Biochemist: The target is a polymerase beta nucleotidyltransferase domain-containing protein from Candidatus Hakubella thermalkaliphila.

Target sequence: MVSGETMTRIKLPAQELERLKVGLVYIFGSQTLGIQTPLSDIDIGIVFFDRKILDDFRMRRKTYTELYDVFADIFPTTLEKELDLVFLQQTPLDFQYDGIVKGKILDQRDPKFRVDYEEQILVSI

Starting nanobody, numbered sequentially: QLQLVESGGGLVQAGGSMRLSCAASRNIANYVVGWHRQAPGKQRELVAKIQPYITNYADSVKGRFTISRDNTKNTVYLQMNSLKVEDTAVYYCAARAVMGSELYWGQGTQVTVSS

Predicted structure:
């Protein structure tokens, strides 16, 4: 098994994530399994402390673009090796379940918030 | 299963414009959708890709091609302007779910740019 320690040592810009009200950051896909594929992508899942930030389309789009830029500066990307960014709270519960089961925490602002979020998803399916 | 059907290809003069459509059999709001092309004797290449709110382009088509999405029609478009003979290829629509690894392909549509 390839160690997950290499993936979890990535430094994130805490002030930017705090400003954008990010509560949790997950990383998924082939990066979390340590497997390289010809179409490898970096998949980032975001959970916000307050879901209301997602209610306004213009704010949602602005927030998405800002977060995309944050992670694109951190992870080398090409047209073929793209960064996928998803707001987990806008996805079906089975997607969120897969994210918490198969993904890894890349950042968490409040460990209690993480436990509460993951328990809610696990109970709901 | 996701089904994808391309349309809009054909013959066009160099310098002209053409719009390709990729109709999906279900909602694709949480999908990454790309247009690929393959010229005779060449490897298939990704030319444009769209995910929620973000688009990306190959250098060879930047400024000439625009990818867009209409989620109410489950359709992704490729607007191709200032077409060049080297844009001649079969164009394929491809899609995968965000967080997924399985790529679904359409059957392709021929674009031929004449001088």
């Amino acid at each position: 098994m390839v160690s997950g320690e290499t993936m979890t040592r990535i430094k994130l810009p805490a002030q930017e994530l705090e400003r954008l009200k990010v509560g949790l950051v997950y990383i998924f896909g082939s990066q979390t399994l340590g497997i390289q594929t010809p179409l490898s992508d970096i998949d980032i899942g975001i959970v916000f402390f307050d879901r209301k930030i997602l209610d306004d389309f213009r704010m949602r789009r602005k927030t998405y673009t800002e977060l995309y830029d944050v992670f694109a500066d951190i992870f080398p990307t090409t047209l073929e090796k793209e960064l996928d960014l998803v707001f987990l709270q806008q996805t079906p519960l089975d997607f969120q379940y897969d994210g918490i089961v198969k993904g890894k925490i890349l950042d968490q602002r409040d460990p209690k918030f993480r436990v509460d979020y993951e328990e809610q998803i696990l109970v709901s399916i | 299963q996701l089904q994808l059907v391309e349309s809009g290809g054909g013959l066009v003069q160099a310098g002209g414009s053409m719009r390709l459509s990729c109709a999906a059999s279900r909602n694709i709001a949480n999908y990454v959708v790309g247009w690929h092309r393959q010229a005779p004797g060449k490897q298939r290449e990704l030319v444009a890709k769209i995910q929620p709110y973000i688009t990306n382009y190959a250098d060879s088509v930047k400024g000439r091609f625009t990818i867009s999405r209409d989620n109410t029609k489950n359709t992704v478009y490729l607007q191709m302007n200032s077409l060049k003979v080297e844009d001649t290829a079969v164009y394929y629509c491809a899609a995968r779910a965000v967080m997924g690894s399985e790529l679904y392909w359409g059957q392709g549509t021929q674009v031929t740019v004449s001088s």

Structural biologist: Every structure and binding effect discussed here is predicted rather than measured.

Biochemist: Round 1 makes the replacements Y57I + R96N in the binder. What happens?

Structural biologist: The pair is strongly disfavored by the calculation. In the starting binder, R96 in CDR3 forms salt bridges with target D41 and D84, while Y57 in CDR2 only grazes target L79. The variant cannot be placed reliably, so its contacts are unknown. Losing the positive charge beside those aspartates is the likelier cause, though neither replacement is tested alone.

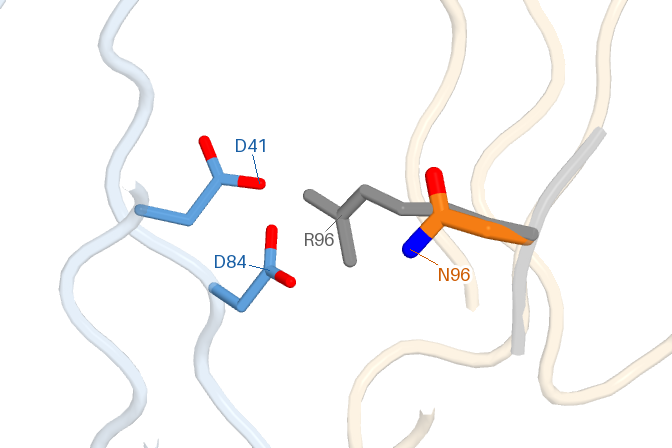
R96N overlaid on the earlier pose, with the old side chain gray, the new one orange, and target D41 and D84 blue. Only one of the repeated predictions is pictured each time, with dashes for its possible hydrogen bonds; the description keeps to bonds found in a majority of the models.

Biochemist: Round 2 tries N30L + Y53F + V98I.

Structural biologist: These are favored and give the best design so far. At binder position 53, phenylalanine gives up tyrosine's contact with target R60, including a hydrogen bond, but still rests against F57, R61 and Y64. The ring therefore seems more important than the hydroxyl. Binder I98 keeps valine's contact with target D84 but not V86, and position 30 in CDR1 shifts from brushing target P92 to brushing Q90. These contacts do not readily explain the gain.

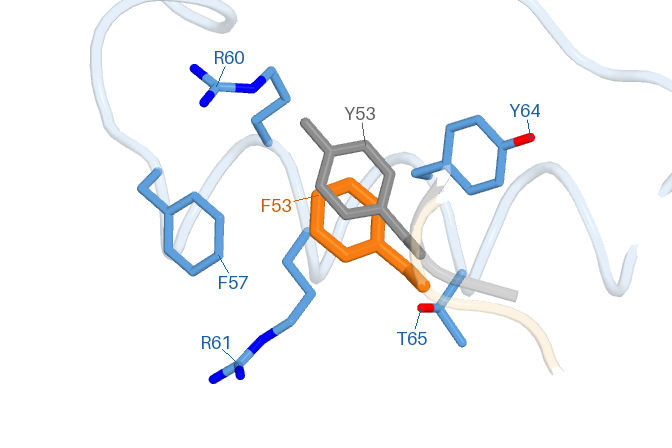
Y53F beside target F57, R60, R61, Y64 and T65.

Biochemist: What about L30H + I54L in round 3?

Structural biologist: The calculation disfavors them, and neither is kept. Binder I54 lies against the target's helical Y64 and Y68, whereas L30 hardly reaches target Q90. The new arrangement is uncertain. Leucine branches differently from isoleucine and may fit the tyrosines less well, but the histidine could also be responsible.

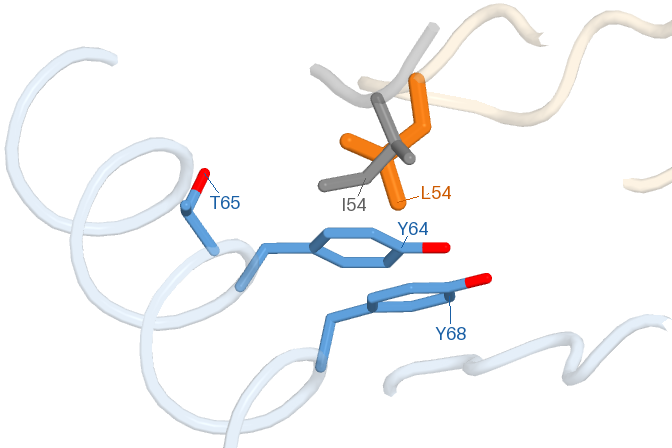
I54L with target Y64, T65 and Y68.

Biochemist: Round 4 brings P52G + M99F.

Structural biologist: This combination is favored and becomes the best design so far. Binder F99 retains methionine's contacts with target F28, D43, V86 and F95, though not the I44 contact or the backbone hydrogen bond to D84. An aromatic ring plausibly suits this largely hydrophobic patch. Binder G52 touches target Y64 less than proline does, while binder L30 now settles against target T91. Either replacement could supply the gain.

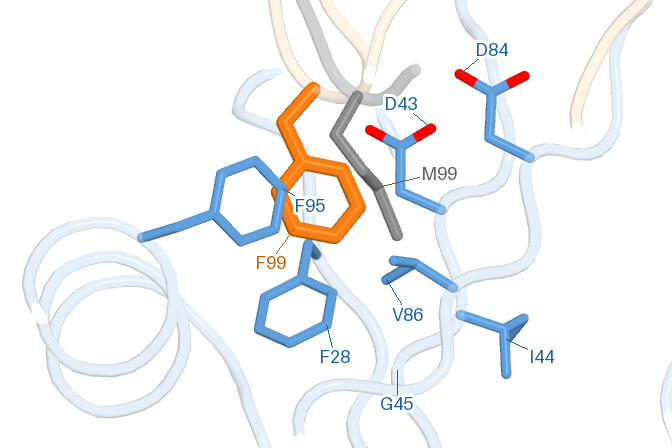
M99F among target F28, D43, V86 and F95.

Biochemist: How does round 5, L30R + I54W, fare?

Structural biologist: It is heavily disfavored, and we set it aside. Beforehand, binder L30 contacts target T91 and F95, and binder I54 sits against target Y64 and Y68. No dependable pose emerges afterward. Tryptophan may be too bulky beside the helix, and arginine may be a poor match for leucine's fairly nonpolar surroundings.

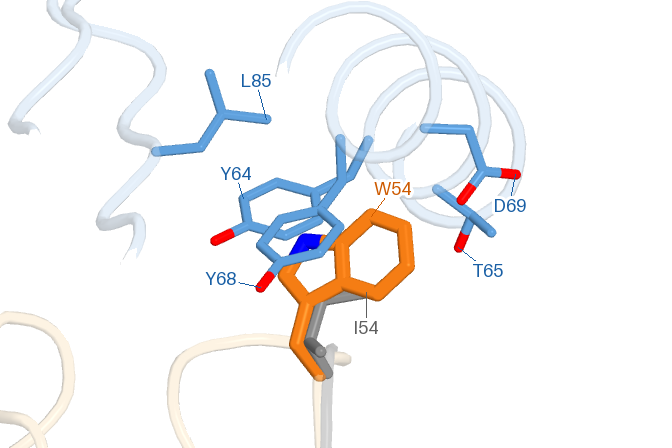
I54W overlaid on the earlier pose, near target Y64, T65 and Y68.

Biochemist: Round 6 is Q51P + F53Y.

Structural biologist: The calculation strongly disfavors it. Binder Q51 hydrogen-bonds to the backbone of target L83, in a strand, and binder F53 lies against target F57, R61 and Y64. The variant's contacts are unresolved. Since the starting design accommodates Y53, suspicion falls on proline, which lacks glutamine's side-chain amide and constrains the backbone.

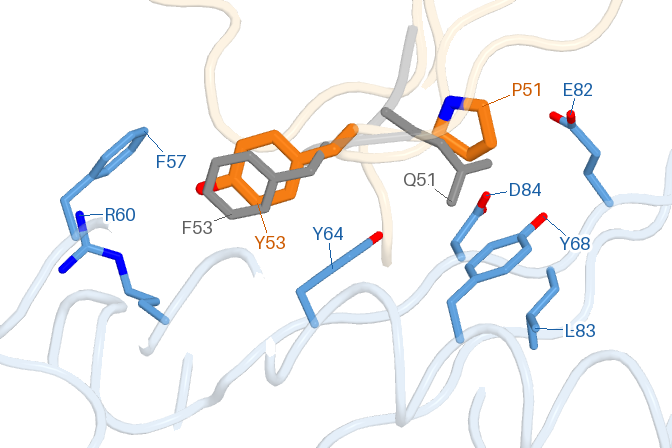
Q51P + F53Y with target F57, R60, Y64 and L83.

Biochemist: And K49F + F53V in round 7?

Structural biologist: They are disfavored by a wide margin. Binder K49 forms a salt bridge with target E82 and a hydrogen bond to the L79 backbone, and a phenylalanine side chain can do neither. Valine at binder position 53 would offer less surface to target F57, R61 and Y64. Both losses are plausible, but there is no reliable pose to confirm them.

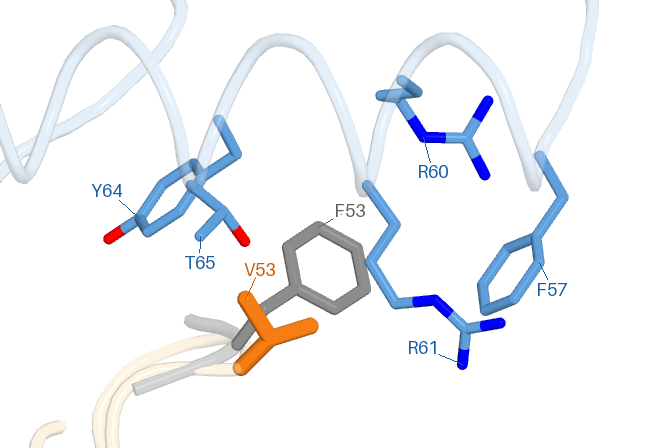
F53V overlaid on the earlier pose, beside target F57, R61 and Y64.

Biochemist: Round 8 pairs L30D + G52A.

Structural biologist: That pair is sharply disfavored. Aspartate puts a negative charge where binder L30 meets target T91 and F95, which could carry a desolvation cost. Alanine adds a methyl group where binder G52 skims target Y64. With the variant's placement uncertain, this round cannot separate the effects.

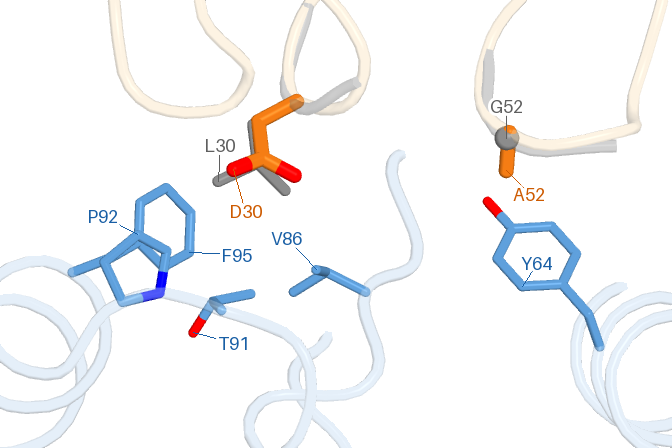
L30D + G52A overlaid on the earlier pose, with target Y64, T91 and F95.

Biochemist: What comes of R96F + I98L in round 9?

Structural biologist: The result is strongly disfavored. Binder R96 pairs with target E82 and D84 at this stage, and binder I98 leans on target D84 and F95. The new contacts cannot be trusted, but phenylalanine would leave that acidic patch without its positive partner. The altered branching at position 98 may contribute too.

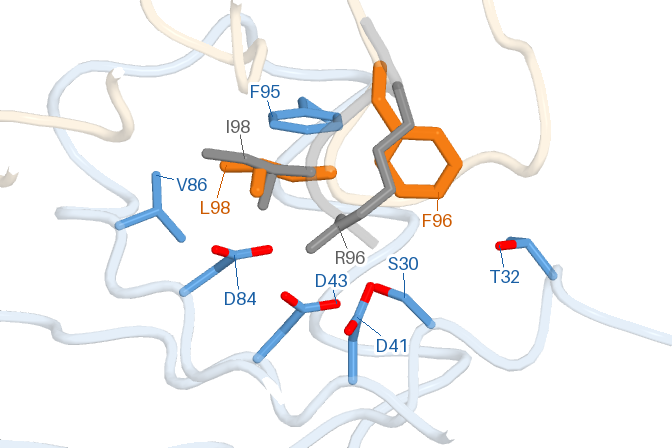
R96F + I98L near target D41, D84, V86 and F95.

Biochemist: Round 10 tries Q51R + F99H.

Structural biologist: The calculation heavily disfavors this, so the round 4 design stays. No convincing pose is available. Arginine may be too long to reproduce binder Q51's hydrogen bond to the target L83 backbone. Histidine is smaller and more polar than binder F99, and may suit target F28, V86 and F95 less well.

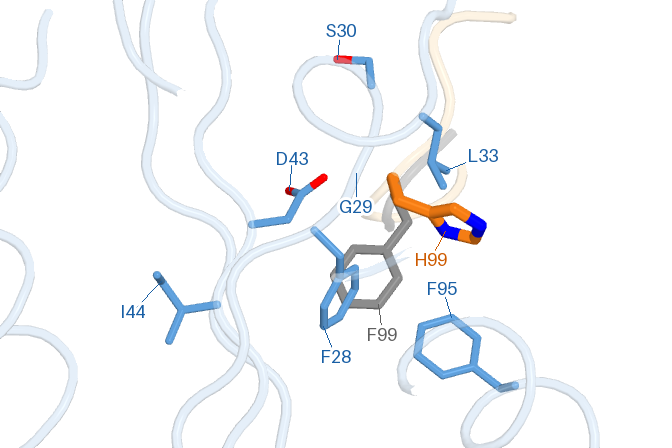
F99H with target F28, D43, I44 and F95.

Biochemist: How about G52A + N56Q in round 11?

Structural biologist: These are favored, making a new best design so far. Binder A52 sits against target Y64, which glycine only skims. Binder Q56 lightly touches target Y68, T77, T78 and L79, where asparagine brushes just L79. Elsewhere, binder Q51 gains contact with target D84, and binder K49 loses its close packing with target E82. Alanine may fill a small gap, although the credit cannot be assigned. Its acceptance here points toward L30D as the problem in round 8.

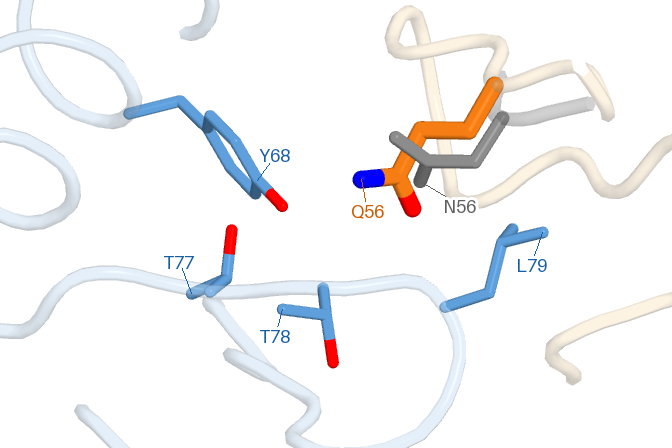
N56Q beside target Y68, T77, T78 and L79.

Biochemist: Round 12 makes Q51N + R96N.

Structural biologist: They are strongly disfavored. Binder Q51 now hydrogen-bonds to target Y64 and the backbones of L83 and L85, while the shorter N51 bonds to target D84 instead. Binder N96 merely grazes target D41 and E82, losing arginine's salt bridges to E82 and D84. Binder F99 also loses contact with target I44 and D84, including its backbone hydrogen bond. Both reach and charge appear to matter along this strand.

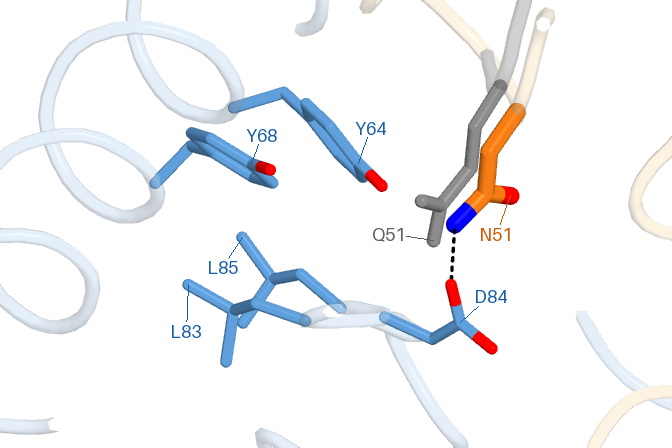
Q51N with target Y64, L83, D84 and L85.

Biochemist: What does L30N + F99R do in round 13?

Structural biologist: It is disfavored by a large margin. Binder N30 loses leucine's contact with target T91. Binder R99 still meets target F28, D43 and F95, but loses I44, D84 and V86, along with the backbone hydrogen bond. Contacts from binder F53 to target R60 and binder I98 to target F95 also disappear. A flexible, charged side chain probably fills this patch less well than a phenyl ring.

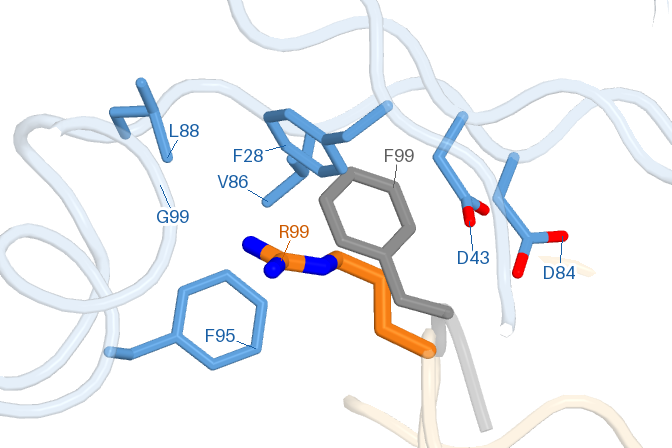
F99R among target F28, D43, V86 and F95.

Biochemist: Round 14 combines L30I + Y57V + F99T.

Structural biologist: The calculation sharply disfavors the set. Binder T99 keeps the backbone hydrogen bond to target D84 and contacts with F28, D43 and F95, but no longer packs against I44, D84 or V86, suggesting it is too small. Binder I30 loses target T91, while V57, like the tyrosine it replaces, scarcely meets target L79. Binder K49 regains packing with target E82, but binder I98 loses target D84.

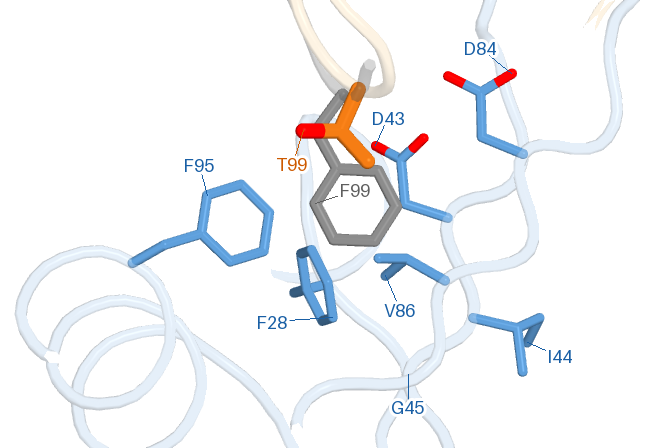
F99T with target F28, I44, D84, V86 and F95.

Biochemist: And round 15, L30N + F99Y?

Structural biologist: That is strongly disfavored. Binder Y99 lies against target T91, P92 and F95, keeping only F95 from phenylalanine's site, and binder N30 just brushes target Q90 instead of resting on T91. Binder Q51 loses its bond to the target L85 backbone and binder I98 loses target F95, although binder K49 regains packing with target E82. The added hydroxyl may not fit the original site, but L30N accompanies it, as in round 13, and could share the blame.

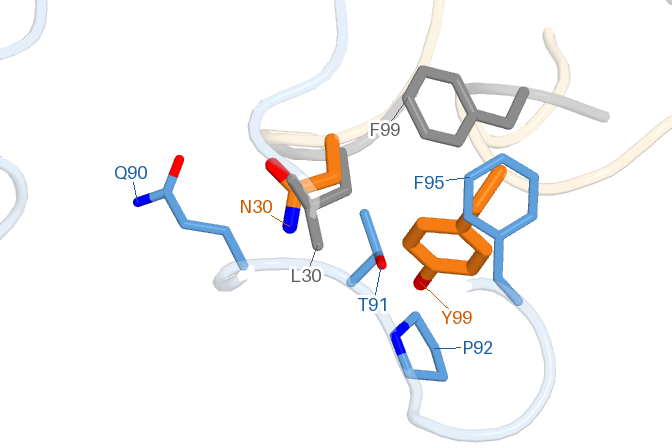
L30N + F99Y, with the old binder overlaid on the new pose, near target Q90, T91, P92 and F95.

Biochemist: Round 16 is I54Y + R96N.

Structural biologist: This pair is heavily disfavored. Tyrosine may crowd the spot where binder I54 fits against target Y64, T65 and Y68, and asparagine cannot replace binder R96's salt bridges to target E82 and D84. Both explanations are inferences from the earlier contacts, because the variant has no well-defined placement.

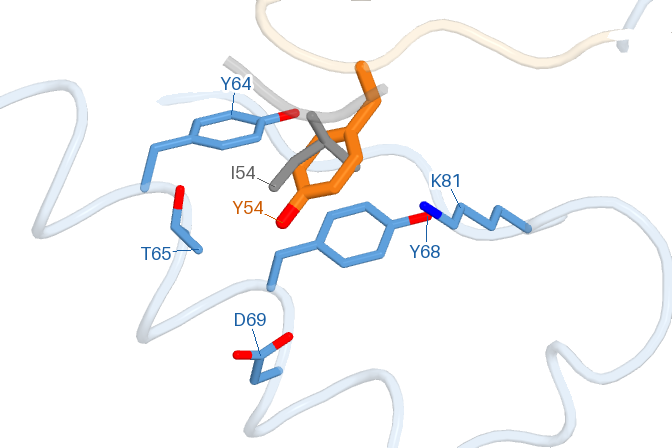
I54Y beside target Y64, T65 and Y68.

Biochemist: What about F53D + R96S in round 17?

Structural biologist: The calculation strongly disfavors them, leaving the round 11 design in place. Binder F53 contacts target F57, R60, R61 and Y64. Aspartate might seem suited to those arginines, but it sacrifices the ring's broad packing surface. Serine also removes the charge facing target E82 and D84. The resulting geometry is too uncertain to say which matters more.

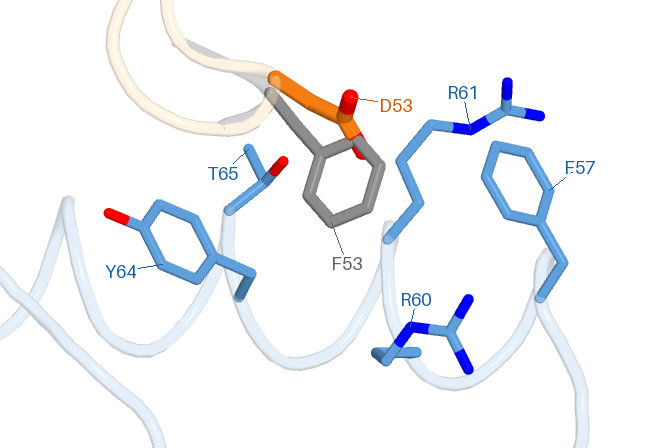
F53D overlaid on the earlier pose, with target F57, R60, R61 and Y64.

Biochemist: Round 18 tries A97L + G100S.

Structural biologist: The pair is favored, and both replacements are kept. Binder A97 has no consistent target contact, whereas L97 reaches target F95, joining binder I98 and F99 around that ring. Neither glycine nor serine at position 100 engages the target consistently. The added hydrophobic contact is the simplest explanation, though serine could influence the loop's shape.

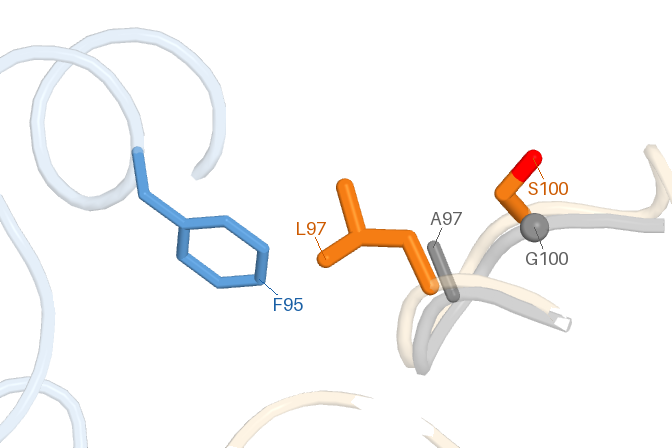
A97L + G100S with target F95.

Biochemist: Which design comes out best overall?

Structural biologist: The round 18 design, which the calculation strongly favors over the start and whose interface is confidently predicted. It carries N30L + P52A + Y53F + N56Q + A97L + V98I + M99F + G100S.

Its sequence is: QLQLVESGGGLVQAGGSMRLSCAASRNIALYVVGWHRQAPGKQRELVAKIQAFITQYADSVKGRFTISRDNTKNTVYLQMNSLKVEDTAVYYCAARLIFSSELYWGQGTQVTVSS

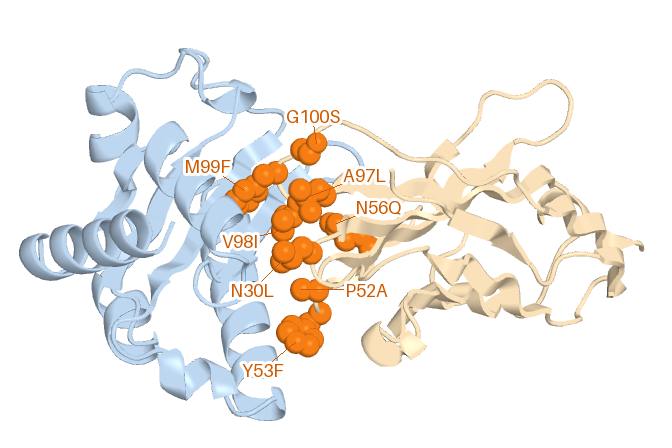
The whole final complex, with the target pale blue, the binder pale orange, and side chains that differ from the start as orange spheres.

Biochemist: So what does this target want from a binder?

Structural biologist: The predictions favor polar contacts along the target's E82 to L85 strand, flanked by hydrophobic packing. On the binder, that means a positive K49 facing target E82, a positive R96 facing target E82 and D84, and glutamine at position 51 to reach the strand's backbone.

Against the target's helical surface from F57 to Y68, they favor a small A52, an aromatic F53 and a beta-branched I54 in CDR2. In CDR3, they favor F99 in the patch around target F28, V86 and F95, with the binder's aliphatic L97 and I98 also covering target F95. At the edges, binder L30 meets target T91 and framework L46 meets target L79.

The predictions argue against removing the charge at binder position 49 or 96, changing Q51, losing the ring at 53, reshaping or enlarging I54, putting charge at 30, or making 99 more polar. Because the replacements always come in combination, each preference at a single position remains an inference.